Engineer: The target is citrate lyase holo-[acyl-carrier protein] synthase from a Bacteroidales bacterium.

Target sequence: MAPTLAEVLAARDNRAARHALLSARSAEDVTLVALTIVTPGPVKRSYRSVAAGNAACIALTAVFAHNILESEIFDLPTGFEADFLISLPAAEVKRKAMEIEERHPLGRLFDIDIISANGTPLSRKDAGLPERRCLLCDSPARLCMRAGRHSRDEIAGYVAGLIDSYLHSSSQTLR

Starting minibinder: NEYERAARGVLEIAEAAQRAGGDPEITLESAVEEARRIAERFGVPPNALKVMIRVIETTIEEAQR

Computed backbone of the complex, before any changes:
Amino acid sequence: MAPTLAEVLAARDNRAARHALLSARSAEDVTLVALTIVTPGPVKRSYRSVAAGNAACIALTAVFAHNILESEIFDLPTGFEADFLISLPAAEVKRKAMEIEERHPLGRLFDIDIISANGTPLSRKDAGLPERRCLLCDSPARLCMRAGRHSRDEIAGYVAGLIDSYLHSSSQTLR
Amino acid sequence: NEYERAARGVLEIAEAAQRAGGDPEITLESAVEEARRIAERFGVPPNALKVMIRVIETTIEEAQR
């Protein structure tokens, strides 16, 4: 079920308010991490978005473990969100988060934002990292999106297939 | 890494609950207790365990929809 306009606006306002409060607690060695999951299409919340969000949270927990000062997960009609306050410097957190995005089978769906002490996201360029690639064609994502190379349905089908493959593999591995 | 092993164990718990499809014999309380035992075994700190428990909660809630 697609979110209502009221739900979309509330989620944005609530996220901004939460991040303002958490950013006030940020310091040289305390970093705010904001996770969202790529969910193309009008329906933002589904068993797939929950599964992908949970996988990301577990991956973050495995990497940051004892450095997690605070966390909160939001399973919303607008999609999966999570905030983490991490007792490590922003550059180190960014580096480890990018490794998760690159190595995890669902990592391309993880949007792990590092929010600096002044409340602005640390970009990949600012961190000296390669720009983001398109999900479908490995072109720079910005150029691919500007060119309109892929339909919303193609992107949604790819994302659904990626998550379904992950869940199938995890189930078999756990046996 | 011990934390990766603990995280895998929590995912196994969550997936077992999901396969049960809201079976009343699979309770949130029992799944959370198993996760706590895994956390104690592998030395998972309380703030990380909170995340793992939330993952179990959201998985069980989704299975009941």

Analyst: All structures and binding effects here are computed, and would need experiments to confirm them.

Engineer: The first mutant puts leucine in place of Gln18 in the binder's helix 1 and arginine in place of Ala63 in helix 3. Neither original residue steadily touches the target. Do these mutations impair predicted binding?

Analyst: No, they improve it, and this mutant becomes the baseline. Neither new residue has a steady target contact either, so the contacts don't explain the gain.

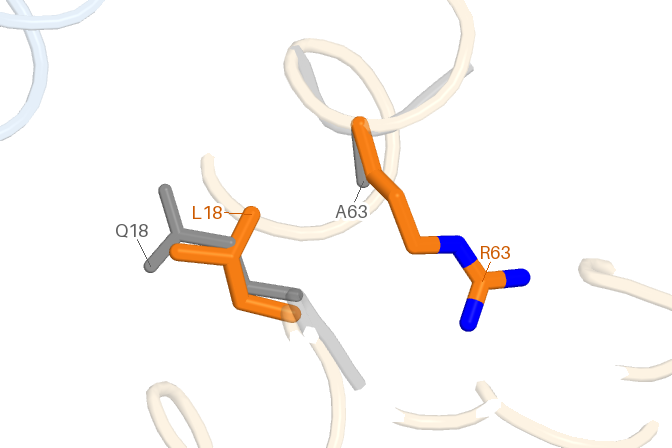
Leucine in place of Gln18 and arginine in place of Ala63, with old side chains gray, new ones orange, and target residues, otherwise blue, too distant to appear. Dashes in these pictures mark polar contacts in a single prediction; a bond that most other predictions lack is treated as absent in the text.

Engineer: Binder Val55, in helix 3, rests against target Asn54 and Ile58, while binder Arg65 lies against the like-charged target Arg45. With alanine in place of Val55 and isoleucine in place of Arg65, can the mutant out-bind the baseline in the model?

Analyst: No, it is predicted to fall far short. Ala55 keeps target Asn54 but loses Ile58, and Ile65 only grazes target Arg45. Lost hydrophobic packing may outweigh any relief of charge repulsion.

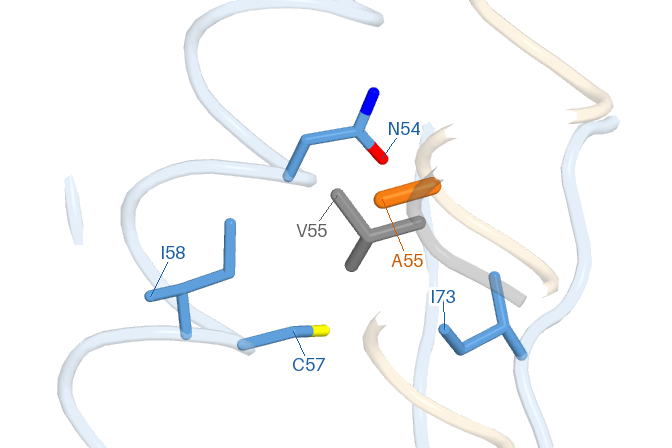
Alanine in place of Val55, with target Asn54, Cys57, Ile58 and Ile73.

Engineer: Binder Glu12 touches target Leu174, and binder Glu62 forms a salt bridge with target Arg45 and leans on Tyr47. What happens to modelled binding with asparagine in place of Glu12 and lysine in place of Glu62?

Analyst: It likely goes down. Asn12 has no steady partner. Lys62 touches target Ser46, Tyr47 and Val50, but turns the attraction to Arg45 into repulsion, which plausibly contributes.

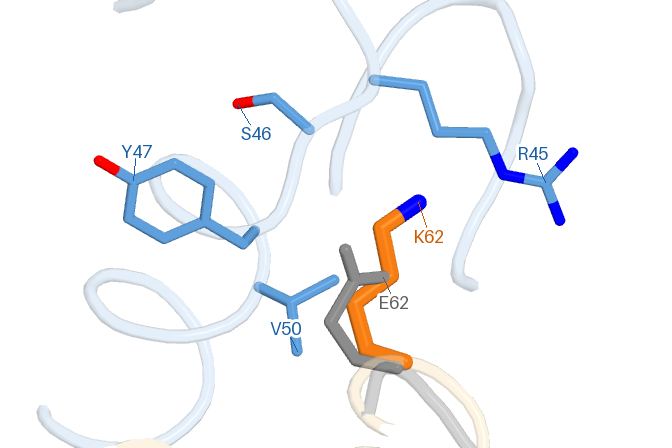
Lysine in place of Glu62, with target Arg45, Ser46, Tyr47 and Val50.

Engineer: Next is isoleucine in place of Val10, which brushes target Ile58, with aspartate in place of Glu12, the neighbor of target Leu174. Is predicted affinity enhanced over the baseline?

Analyst: No, diminished. Neither new residue holds a target contact, and binder Tyr3 loses target Ala62. Aspartate may be too short to reach target Leu174, as asparagine seems to be.

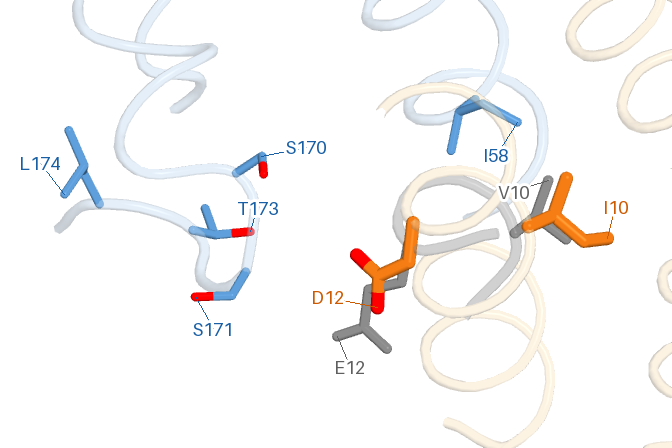
Aspartate in place of Glu12 and isoleucine in place of Val10, with target Ile58, Ser170 and Leu174.

Engineer: Binder Ala16 has no steady contact, while Asn47, in helix 3, hydrogen-bonds to the backbone of target Ile68 and Leu69. Do valine in place of Ala16 and valine in place of Asn47 make a better or worse predicted binder?

Analyst: Neither; it stays comparable, so the baseline stands. Val16 grazes target Leu174. Val47 lies along target Ile68, Leu69 and Glu70, with a backbone hydrogen bond to Ser71. These and new contacts elsewhere may offset the lost bonds.

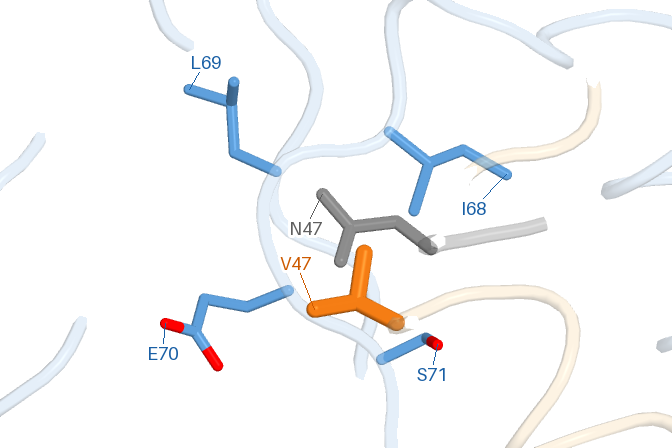
Valine in place of Asn47, with target Ile68, Leu69, Glu70 and Ser71.

Engineer: Binder Glu15, in helix 1, touches target Leu174. Does histidine in place of Glu15 impair computed binding?

Analyst: No; it is left intact, though the mutation is not kept. His15 touches target Ser170 instead, apparently trading one peripheral contact for another.

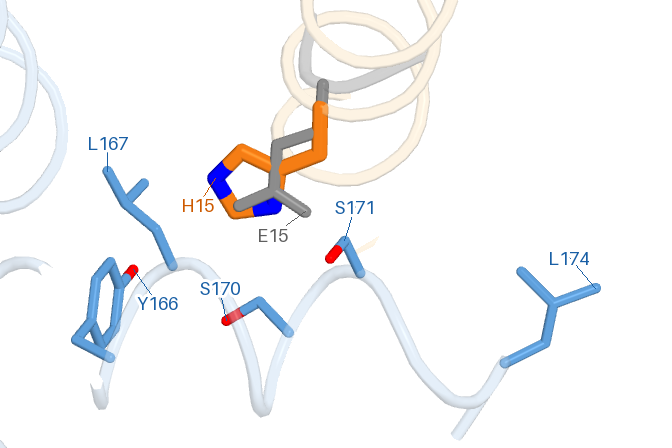
Histidine in place of Glu15, with target Tyr166, Ser170 and Leu174.

Engineer: Binder Arg19 hydrogen-bonds to target Ser171, and binder Arg54, in helix 3, lies against target Ile73. Can a mutant with methionine in place of Arg19 and tyrosine in place of Arg54 be expected to out-bind the baseline?

Analyst: No, it falls far short in the prediction. Met19 touches target Tyr166, Leu167, Ser170 and Ser171, and Tyr54 still meets target Ile73. The added packing may not compensate for losing a hydrogen bond and both positive charges.

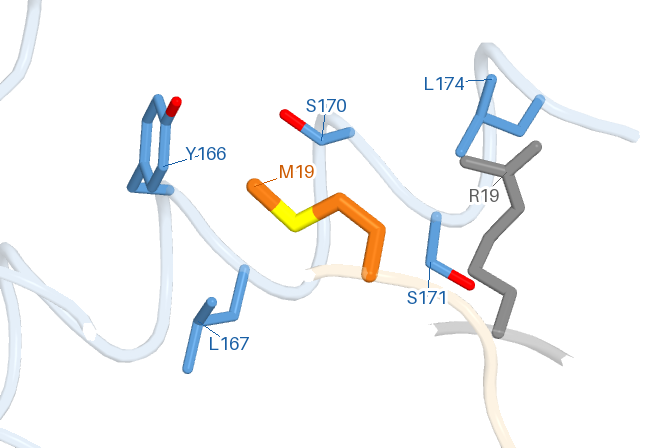
Methionine in place of Arg19, with the old binder laid onto the new pose, near target Tyr166, Leu167, Ser170 and Ser171.

Engineer: What happens to predicted binding with histidine in place of Arg54 and glutamate in place of Arg65, where the arginines touch target Ile73 and Arg45 respectively?

Analyst: It likely drops sharply. His54 keeps target Ile73, but Glu65 forms no steady contact despite the favorable charge, and binder Glu62 loses target Tyr47. Arginine's long reach may matter at either position.

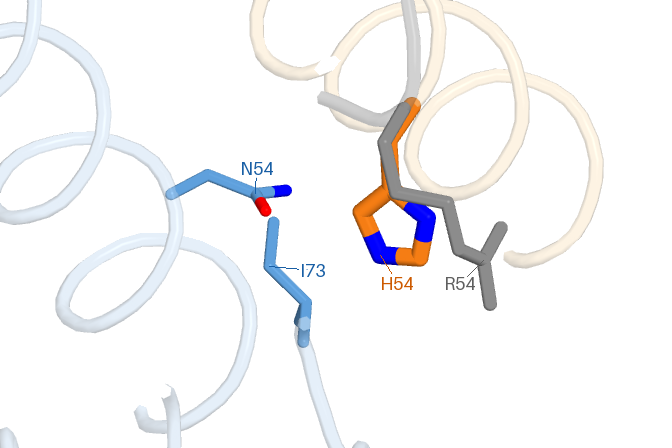
Histidine in place of Arg54, with target Asn54 and Ile73.

Engineer: In helix 3, binder Val51 sits against target Cys57 and Phe84, and binder Thr59 hydrogen-bonds to target Asn54. Do isoleucine in place of Val51 and glutamate in place of Thr59 enhance computed affinity over the baseline?

Analyst: No, it is greatly diminished. Ile51 adds target Ser71, Glu72 and Ile73, and Glu59 still bonds to target Asn54, but binder Ala48 loses target Ala65. The extra bulk or charge may disturb how the helix sits.

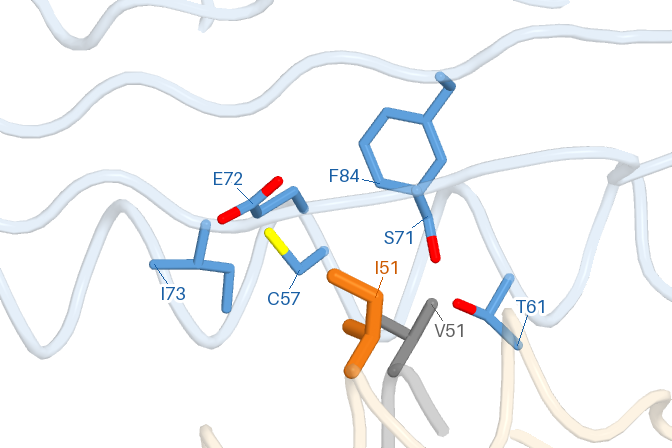
Isoleucine in place of Val51, with target Cys57, Ser71, Ile73 and Phe84.

Engineer: Now take glycine in place of Glu15, beside target Leu174, and arginine in place of Ala48, which sits in helix 3 against target Ala65. Is that a better or worse binder in the model?

Analyst: A much worse one. The binder cannot be placed reliably, so its contacts are unknown. Arginine may not fit in alanine's space, and glycine may destabilize helix 1.

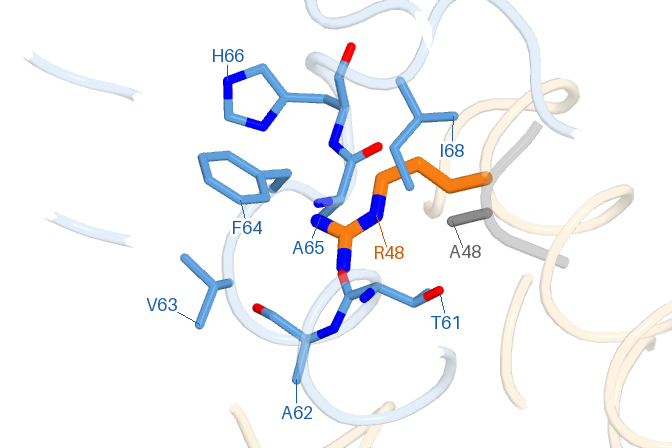
Arginine in place of Ala48, with the mutant laid onto the baseline's pose, near target Thr61, Ala65 and Ile68.

Engineer: In helix 1, binder Leu11 meets target Ile58, and binder Glu15 meets target Leu174. Do tyrosine in place of Leu11 and aspartate in place of Glu15 impair predicted binding?

Analyst: Yes, severely. Tyr11 still touches target Ile58, while Asp15 has no steady partner. The ring may fit poorly, or aspartate's short reach and low helix propensity may be costly.

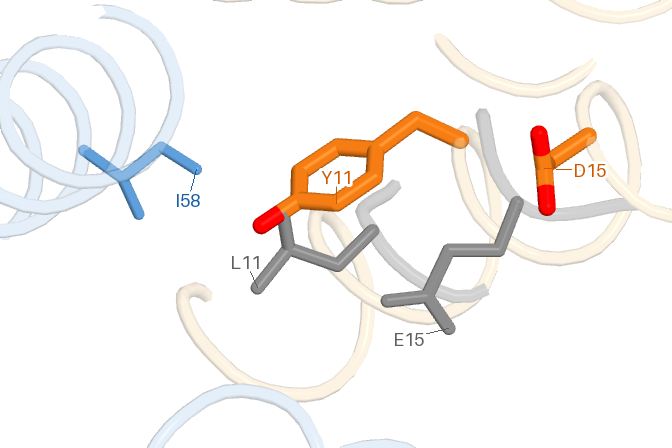
Tyrosine in place of Leu11 and aspartate in place of Glu15, with the old binder laid onto the new pose, near target Ile58.

Engineer: With threonine in place of Arg19, which bonds to target Ser171, and phenylalanine in place of Arg54, which touches target Ile73, can the modelled mutant out-bind the baseline?

Analyst: No, it is predicted to trail by a wide margin. Thr19 loses contact, while Phe54 touches target Ile73 and Phe80. Every ring tried at binder position 54 accompanies a large loss, suggesting a poor fit, though each comes with another mutation.

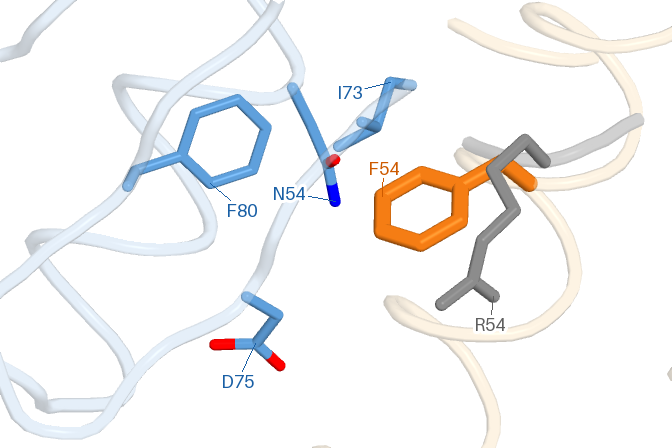
Phenylalanine in place of Arg54, with target Asn54, Ile73, Asp75 and Phe80.

Engineer: Binder Glu4 skims target Ala62, and Pro45, in a binder loop, rests on target Ala65 and His66. What happens to computed binding with aspartate in place of Glu4 and histidine in place of Pro45?

Analyst: It likely falls steeply. Asp4 has no steady contact, His45 keeps only target His66, and the binder shifts position. Proline's rigid ring may help seat the loop.

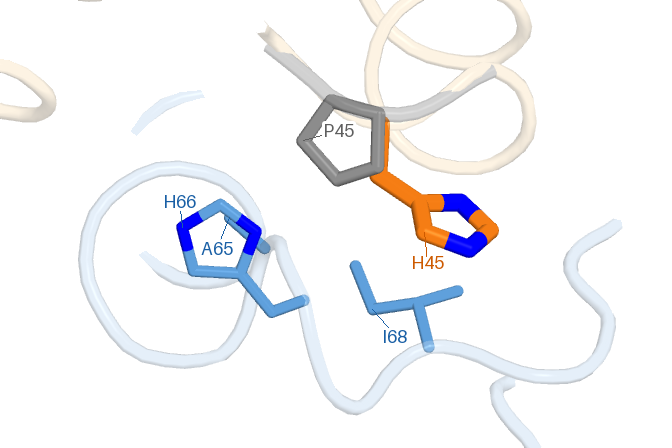
Histidine in place of Pro45, with target Ala65, His66 and Ile68.

Engineer: Does lysine in place of Arg54 alone, at the contact with target Ile73, enhance predicted affinity over the baseline?

Analyst: No, it is diminished. Lys54 retains both that contact and the charge, so the contacts don't explain the loss. Arginine's broad, flat guanidinium group may suit this setting better.

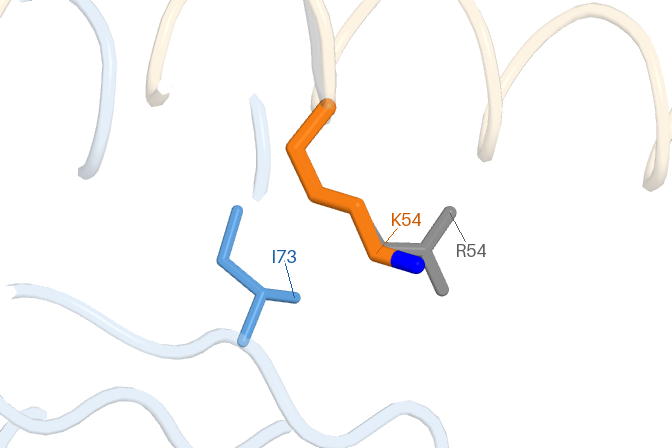
Lysine in place of Arg54, with target Ile73.

Engineer: Binder Ala6, in helix 1, has no steady contact, and Thr58, in helix 3, hydrogen-bonds to target Asn54. Do valine in place of Ala6 and isoleucine in place of Thr58 make a better or worse predicted binder?

Analyst: A better one, and both join the baseline. Val6 has no steady contact either. Binder Ile58 exchanges the hydrogen bond for packing against target Ile73, and binder Tyr3 gains target Ile58. Covering hydrophobic surface plausibly helps, but neither mutation is tested alone.

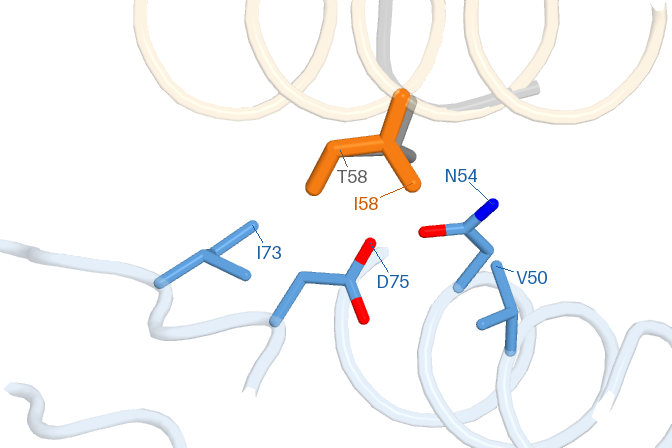
Isoleucine in place of Thr58, with target Val50, Asn54, Ile73 and Asp75.

Engineer: Binder Val51 now touches target Cys57 and Thr61, while binder Arg54 only brushes target Ile73. Do isoleucine in place of Val51 and lysine in place of Arg54 impair modelled binding?

Analyst: No; it is left intact, and the baseline stays. Ile51 touches target Cys57, Ser71, Glu72, Ile73 and Phe84. Lys54 meets target Ile73, while binder Ile58 loses it, so gains and losses may cancel. The tie also hints that glutamate at binder position 59 drives the earlier loss with Ile51, though the baselines differ.

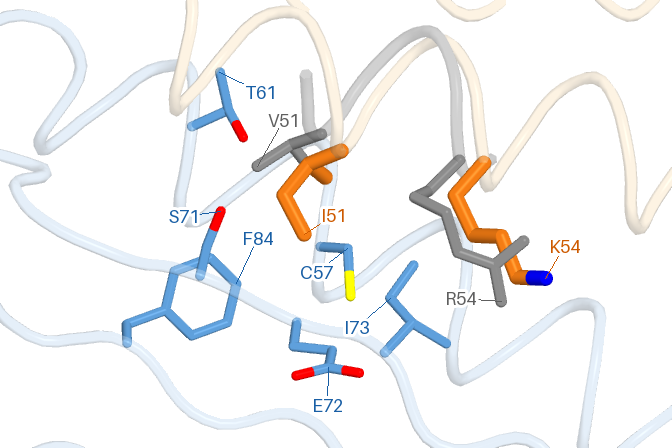
Isoleucine in place of Val51 and lysine in place of Arg54, with target Cys57, Thr61, Ile73 and Phe84.

Engineer: With only histidine in place of Ala48, which faces target Ala65, can the mutant out-bind the baseline in the prediction?

Analyst: No, it falls far short. His48 keeps target Ala65 and adds Thr61, including a hydrogen bond to its backbone, but binder Tyr3 loses target Ile58. Together with the arginine mutant, this suggests that only a small side chain fits comfortably here.

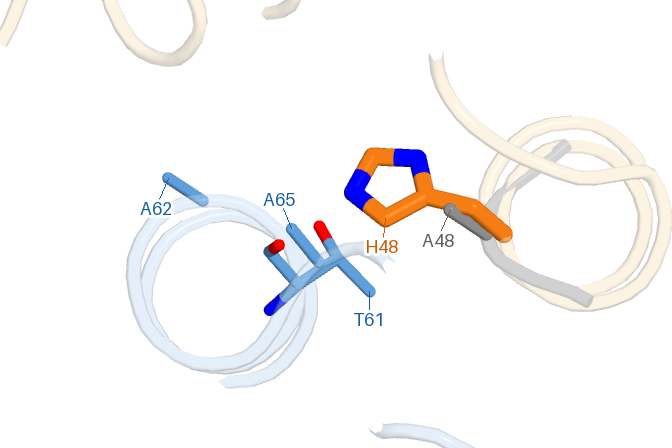
Histidine in place of Ala48, with target Thr61, Ala62 and Ala65.

Engineer: Binder Val10 has no steady target contact in this baseline. What happens to predicted binding with isoleucine in place of Val10 alone?

Analyst: It likely goes up, and the mutation is kept. Ile10 also lacks a steady contact, but binder Arg8 gains a hydrogen bond to target Ser170, perhaps through an adjustment of helix 1. The earlier loss with Ile10 may reflect the accompanying Asp12 or the different baseline.

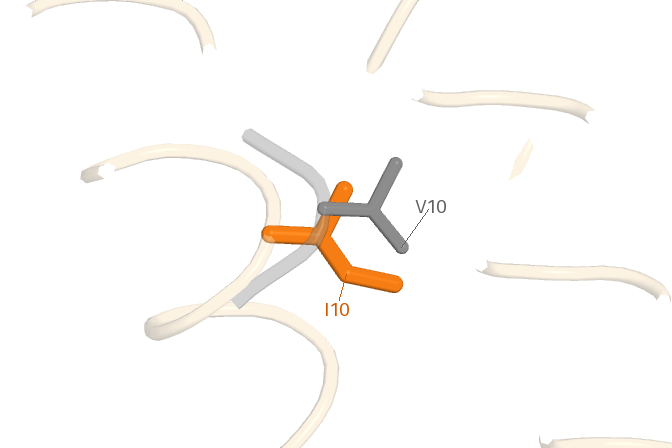
Isoleucine in place of Val10, with no target residue close enough to draw.

Engineer: Which design is best overall?

Analyst: This last one, predicted to bind far better than the start, with a confidently modelled interface. It carries valine in place of Ala6, isoleucine in place of Val10, leucine in place of Gln18, isoleucine in place of Thr58 and arginine in place of Ala63.

Final sequence: NEYERVARGILEIAEAALRAGGDPEITLESAVEEARRIAERFGVPPNALKVMIRVIEITIEERQR

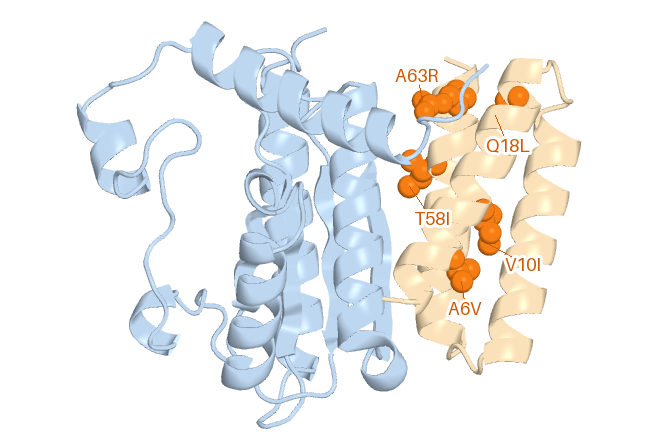
The final complex, with the target pale blue, the binder pale orange and side chains that differ from the start as orange spheres.

Engineer: What does this target want from a binder?

Analyst: The predictions favor a closely fitting aliphatic face on helix 3: small Ala48 against target Ala65, Val51 against target Cys57 and Thr61, Val55 against target Asn54 and Ile58, and binder Ile58 against target Ile73. Arginine is the safest choice at binder position 54, also beside target Ile73.

Polar contacts flank that face. Binder Thr59 bonds to target Asn54, acidic Glu62 pairs with target Arg45, and binder Asn47 bonds to the target backbone, though valine appears tolerable there. Binder Pro45 covers target Ala65 and His66. From helix 1, Tyr3, Glu4 and Ala7 surround target Ile58, while Arg8 and Glu12 reach target Ser170. Positions without direct contact, such as binder Ile10, can help too.

The predictions disfavor bulk at binder position 48. Less certainly, since the mutations come in pairs, they disfavor rings at 54, shorter side chains at 12 or 55, glutamate at 59, positive charge at 62, and replacing Arg19, Pro45 or Arg65. Extra contacts alone do not reliably improve predicted binding.